The target is a YHS domain protein from Cytophagales. The site lies mostly on its loops, where aromatic side chains sit among charged and polar ones, and the binder was a helical minibinder of 72 residues. All structures and binding effects described here were computed, and none were measured.

Target sequence: MKKILICLWLAGVTSSFAQTDLVRQKEYNLKKGIALEGYDPVSYFNGKPLEGESEFSTTYHGVTYRFATAENKKKFLSSPDQFEPAYGGWCAYAMGETGEKVKIDPETFKIIGGRLYLFYNFWGNNTLTDWNKNEPKLKDKGDRNWKKFVPGL

Starting binder: MLEELLKFLLELQDELLAFKIAFKNDPKAKKNPKMYKYVLKQMAKMIFRIGVAIQKVEEAIEEEEEKKKKKQ

The two are predicted to dock like this:
């Protein structure tokens, strides 16, 4: 019984990892596989977004992140899910409002419940401002809308 | 052509941004606060939607360029 359950668990886990990588590669906001337009996901939690360096990078479940320092890369590797952006790095306002994948300004962000959220901010239209006016409702809708893109995650 | 559409959308965005600035600086516009807020909200929605359209066209141009590279 234990050996059969372990085999079923391993087969399910390995199949889930492969599908997870493919779904993340398809649905995340990536340019040539790189998330956050090359910004360091850990740096946001240190108070200032920093551009990452190509020499400090890692691929986590099909998504490549760059880091400003070896220290930040090490922090990410110890707790990757803590530092990943919400909604695959797409604009949180658009995800909440319409469920659309909209590009972001890597400098326009908010940490909500220990999670990184990013926002479109171009042409005098800062969507973080609009997000702040109705955050609980937009976050609830955004969470439901994002699940439509990544239902098995 | 996608490049012509992109140029049109960028010009439309510039025109709408200029109109928003003119509206915000017009003292007559502020005489009715409810209408003022409503018009600003509608302009912000339009500017955002144009920005999304520009993104979609830029992505389509990039996709066409990558297909040309692969077919060569």
């Amino acid at each position: 019984m234990k050996k059969i359950l372990i085999c079923l668990w391993l087969a399910g886990v390995t199949s889930s990892f492969a599908q997870t990588d493919l779904v993340r590669q398809k649905e995340y906001n990536l340019k040539k596989g790189i998330a956050l337009e090359g910004y360091d996901p850990v740096s946001y939690f240190n108070g200032k977004p920093l551009e990452g360096e190509s020499e400090f990078s890692t691929t986590y479940h099909g998504v490549t992140y760059r880091f400003a320092t070896a220290e930040n890369k090490k922090k990410f590797l110890s707790s990757p899910d803590q530092f990943e952006p919400a909604y695959g790095g797409w604009c949180a306002y658009a995800m909440g409002e319409t469920g659309e994948k909209v590009k972001i300004d890597p400098e326009t962000f908010k940490i909500i419940g220990g999670r990184l959220y990013l926002f479109y901010n171009f042409w005098g239209n800062n969507t973080l401002t609009d997000w702040n006016k109705n955050e609980p409702k937009l976050k609830d809708k955004g969470d439901r809308n994002w699940k439509k893109f990544v239902p098995g995650l | 052509m996608l490049e012509e559409l992109l140029k049109f959308l960028l010009e439309l965005q510039d025109e709408l941004l200029a109109f928003k600035i003119a509206f915000k600086n017009d003292p007559k516009a502020k005489k009715n606060p409810k209408m003022y807020k409503y018009v600003l909200k509608q302009m912000a929605k339009m500017i955002f939607r144009i920005g999304v359209a520009i993104q979609k066209v830029e992505e389509a141009i990039e996709e066409e360029e990558e297909k040309k590279k692969k077919k060569q």

In the starting model, the binder's first helix laid Q13 and L17 against target W123. Its third helix reached from target N125, across Y120 and V102, to the stretch from E100 to K103. Each design was made from the best one so far, called the reference, and compared with it.

## Design 1: F48S

F48S weakened predicted binding. On the binder's third helix, F48 had rested against target Y93, V102, Y120 and T127, and with serine the binder could no longer be placed reliably. A small polar side chain probably leaves this largely hydrophobic patch uncovered.

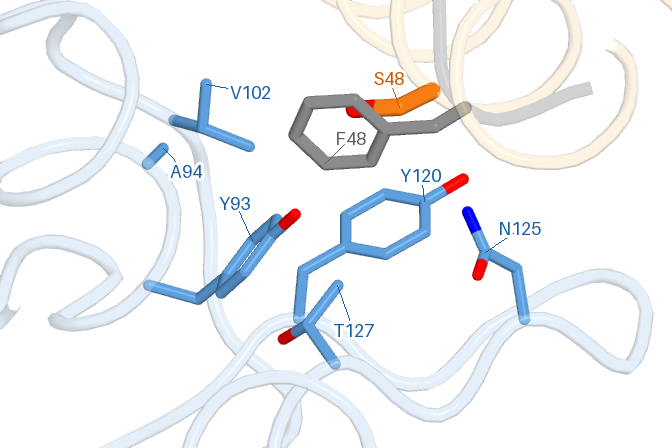
F48S is shown with target Y93, V102, Y120 and T127, with the old side chain in gray, the new one in orange and target residues in blue. Throughout, dashed lines are the polar contacts of just the one model drawn; the discussion ignores those that don't recur across predictions.

## Design 2: L17I+Q55E

L17I+Q55E scored below the reference. Binder L17 had leaned on target W123, while binder Q55 packed against target V102 and K103 and hydrogen-bonded to the backbone of K101 and K103. The variant had no dependable binding mode. Isoleucine changes the side chain's branching and glutamate lacks glutamine's hydrogen-bond donor, so either could be responsible.

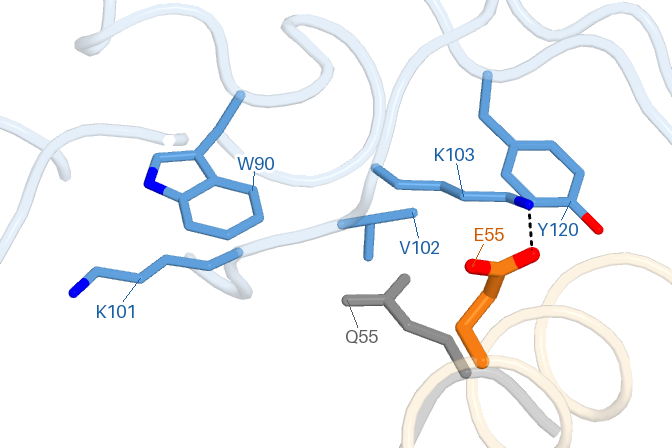
Q55E is shown with target K101, V102 and K103.

## Design 3: Q55I

Predicted affinity decreased with Q55I, and the binder's position became uncertain. Isoleucine offers hydrophobic surface but cannot replace the hydrogen bonds to the backbone of target K101 and K103. This suggests that the exposed loop backbone needs a polar partner.

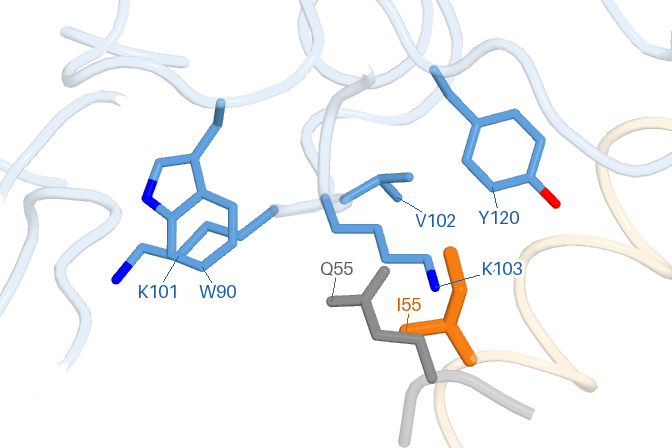
Q55I is shown beside target K101, V102 and K103.

## Design 4: K20R

K20R was predicted to improve binding and became the reference. The lysine, on the binder's first helix, had only grazed target G124, whereas arginine lightly touched W123, G124 and N125. Binder L10 also gained packing against W123, while F48 lost its contact with target Y93. The broader guanidinium group may suit this loop, though such light contacts explain the gain only partly.

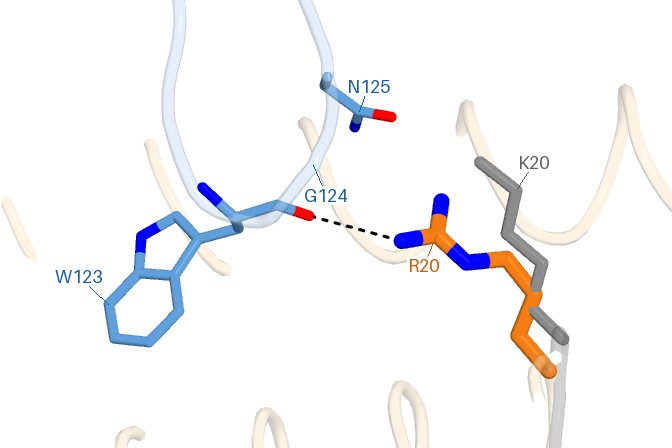
K20R is shown with target W123, G124 and N125.

## Design 5: E62R

E62R left predicted binding about the same and was not kept. Binder E62, on the third helix, had formed a salt bridge with target K31, and arginine found no lasting partner. That ion pair apparently contributed little, as is common for exposed salt bridges.

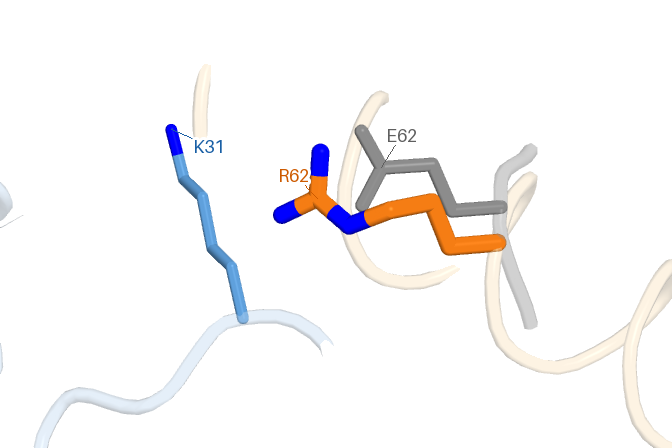
E62R is shown with target K31.

## Design 6: I54T

With I54T, predicted binding was much weaker. I54 had packed against target W123 from the binder's third helix, and the threonine variant gave no trustworthy complex. Threonine is also beta-branched but is smaller and polar, so the tryptophan seems to need a substantial hydrophobic neighbor here.

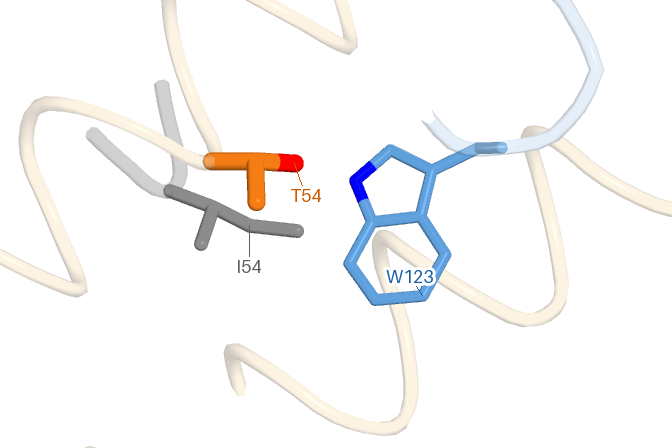
I54T is shown next to target W123.

## Design 7: R49P

R49P was predicted to impair binding severely. Binder R49 had made a salt bridge with target E100, and the variant lacked a well-defined placement. Proline removes the charge and is also likely to distort the third helix, and this design could not separate those effects.

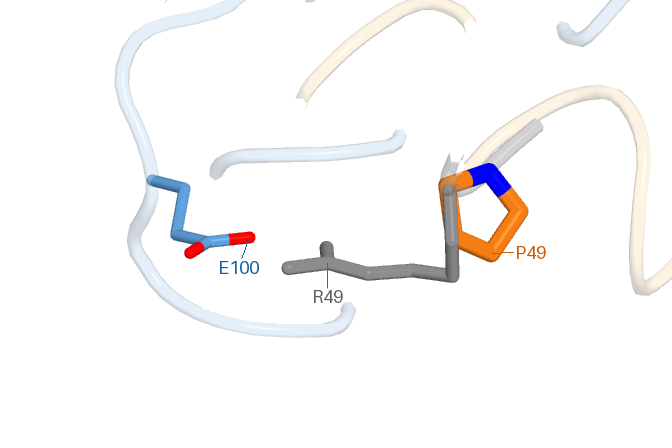
R49P is shown with target E100.

## Design 8: R20P

R20P was expected to be a weaker binder. Proline retained none of arginine's light contacts with target W123, G124 and N125. The packing of binder L10 on W123 and the backbone hydrogen bond from binder A44 to N125 also disappeared. Losses that far from the mutation suggest that proline disturbed how the helices sat on the loop.

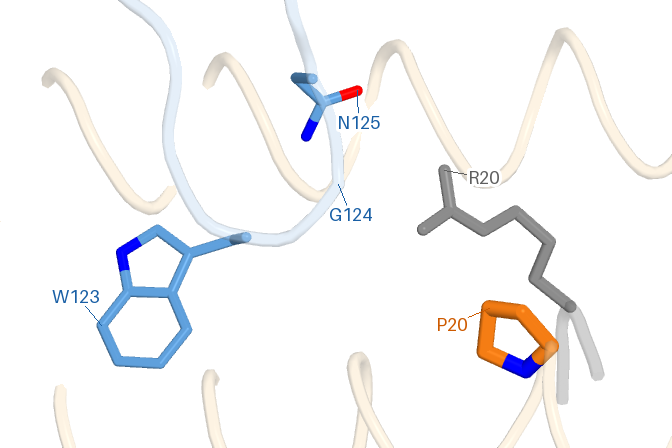
R20P is shown near target W123, G124 and N125.

## Design 9: G51T

G51T scored about level with the reference, which was retained. Glycine, on the binder's third helix, had only brushed target Y120 and W123. Threonine packed against Y120 and hydrogen-bonded to N125, but the binder shifted.

Binder R20 gained a salt bridge with target D130, and F48 regained target Y93. Against that, binder Q13 and L17 left W123, A44 lost its bond to N125, and binder K24 approached the like-charged target K133. The gains and losses appear to have cancelled.

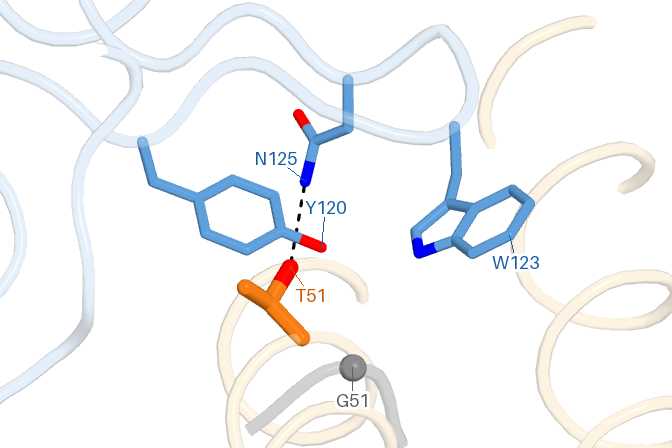
G51T is shown among target Y120, W123 and N125.

## Design 10: A44S+K56R

Predicted affinity increased with A44S+K56R, and both third-helix mutations were carried forward. Binder S44 kept the backbone hydrogen bond to target N125, and R56 kept lysine's hydrogen bond to the backbone of target K101. The new contact lay elsewhere, a hydrogen bond from binder R20 to N125. The pair may have settled the binder more snugly, but neither mutation can be credited alone.

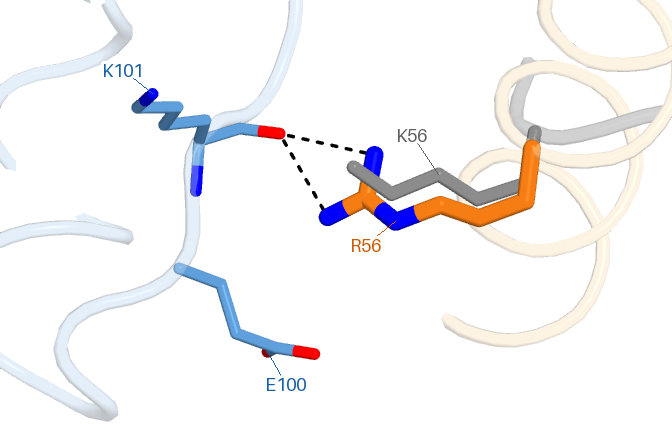
K56R is shown with target E100 and K101.

## Design 11: R49F

R49F scored far below the reference and yielded no convincing arrangement on the target. Phenylalanine fits a helix much better than proline does, yet it too cannot pair with target E100. Together, the two substitutions at binder position 49 point to the salt bridge as important.

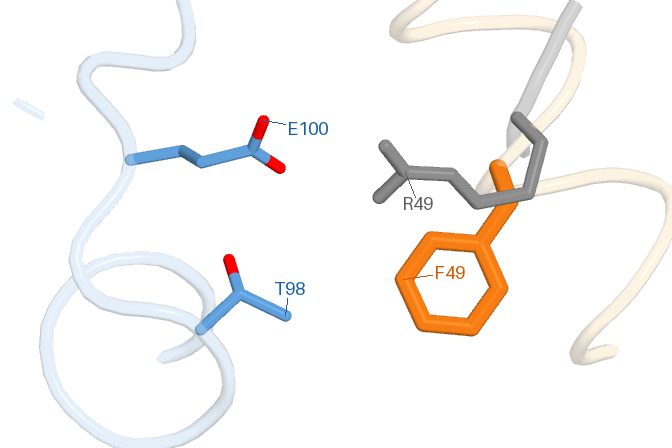
R49F is shown with target T98 and E100.

## Design 12: I47K+R56Y

For I47K+R56Y, predicted affinity fell sharply. Binder I47 had made glancing contact with target W123 and N125, and R56 had bonded to the backbone of target K101. The new complex was too uncertain to read contacts from. Lysine might put a charge near aromatic surface, and tyrosine might miss the backbone, but their effects could not be told apart.

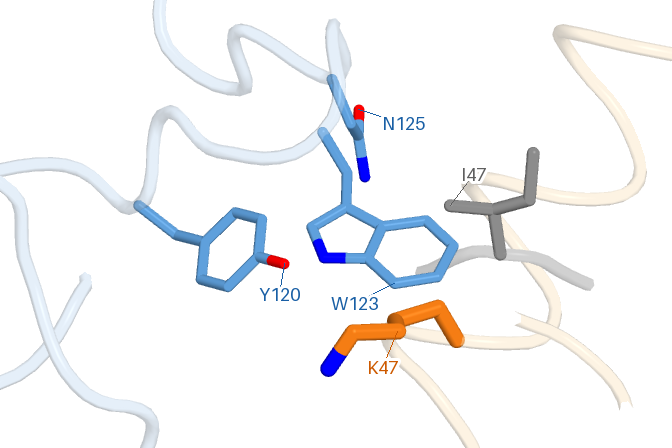
I47K is shown with target Y120, W123 and N125.

## Design 13: F48L

F48L was expected to be a far weaker binder. The phenylalanine had covered target V102, Y120 and T127, and with leucine the binder found no reliable seat. Since both serine and leucine lowered predicted binding, the patch probably needs the size and flat shape of the ring as well as hydrophobicity.

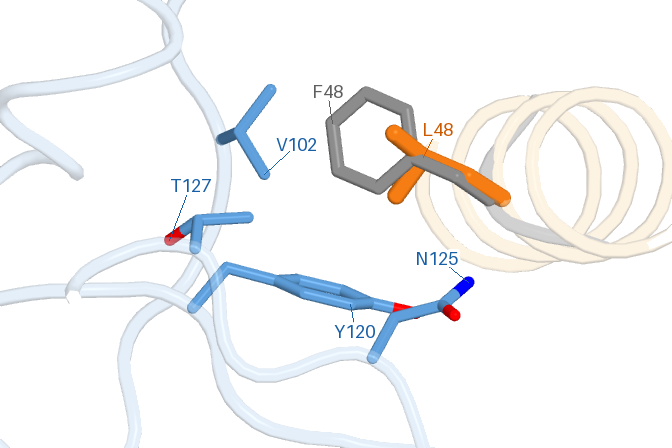
F48L, laid onto the earlier design's pose, is shown with target V102, Y120 and T127.

## Design 14: F19E

Predicted binding was stronger with F19E, which became the reference. Neither residue at this position on the binder's first helix made a persistent contact with the target, so the contacts do not explain the gain. Glutamate might suit the binder's own surface or charge balance better.

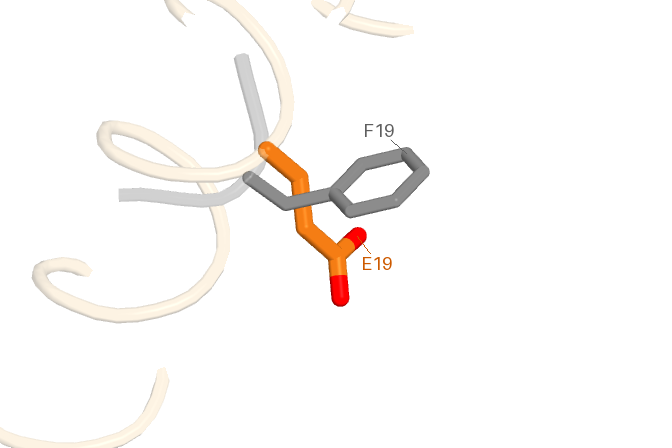
F19E is shown with no target residue close enough to draw.

## Design 15: I47G

I47G made no appreciable difference to predicted binding and was not adopted. Isoleucine had skimmed target W123 and N125, and glycine skimmed Y120 and N125. Binder R20 moved its backbone-directed hydrogen bond from target W123 to G124, F48 regained target Y93, and S44 lost its bond to N125. The side chain at binder position 47 therefore seems dispensable.

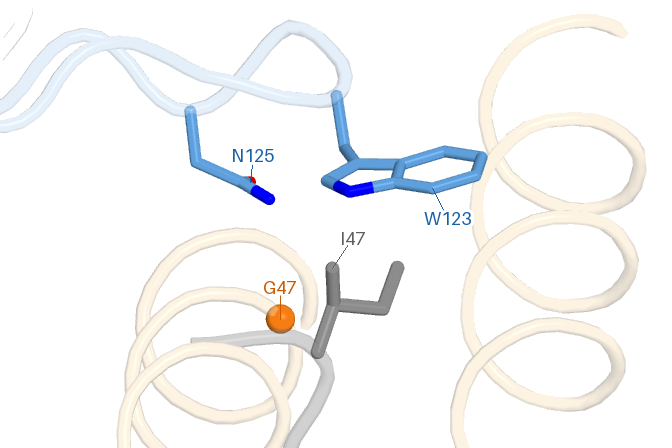
I47G is shown with target W123 and N125.

## Design 16: L17F+I47G

L17F+I47G scored about the same as the reference and did not replace it. Binder F17 packed on target W123 as leucine had, and G47 again lay lightly against Y120 and N125. Binder L10 gained packing on W123, D14 hydrogen-bonded to it, and R20 bonded to the backbone of target G124, while S44 lost its bond to N125. Since I47G alone was neutral, the larger ring appears to have been tolerated without benefit.

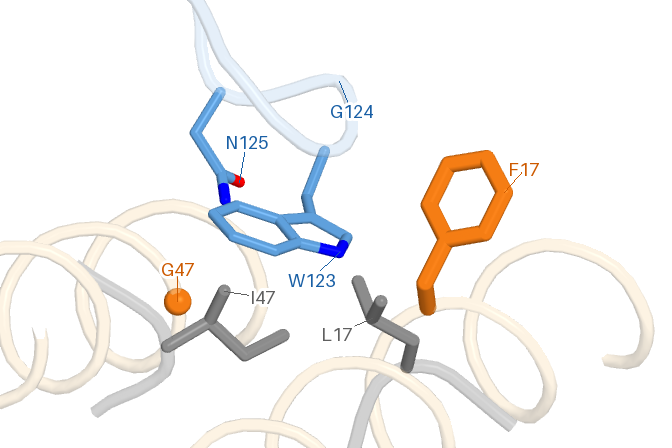
L17F+I47G is shown with target W123, G124 and N125.

## What the target wants

The best overall was design 14, carrying F19E+K20R+A44S+K56R. Its predicted binding was far stronger than that of the starting binder, and its interface was modelled with confidence.

Final binder: MLEELLKFLLELQDELLAERIAFKNDPKAKKNPKMYKYVLKQMSKMIFRIGVAIQRVEEAIEEEEEKKKKKQ

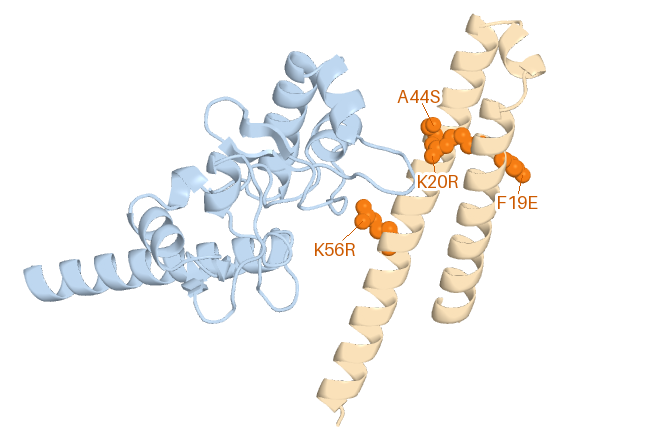
The final complex is shown with the target in pale blue, the binder in pale orange and the side chains that differ from the start as orange spheres.

The predictions favor a hydrophobic center on the binder's third helix: phenylalanine at 48 over target V102, Y120 and T127, V52 beside it on V102, and isoleucine at 54 against target W123. Binder Q13 and L17 also pack on that tryptophan from the first helix.

Around this center, they favor polar side chains matched to the loops. These are arginine at binder position 49 for target E100, glutamine at 55 for the backbone of K101 and K103, and arginine at 20 for N125 and the backbone of W123. Binder S44 and R56 were favored as a pair, and glutamate was preferred to phenylalanine at 19, away from the interface.

The predictions argue against shrinking binder F48 or I54, giving up the charge of R49 or the amide of Q55, placing proline in the contacting helices, and combining I47K with R56Y. Binder positions 47, 51 and 62 each tolerated a substitution, but the new contacts made in such designs did not by themselves raise predicted affinity.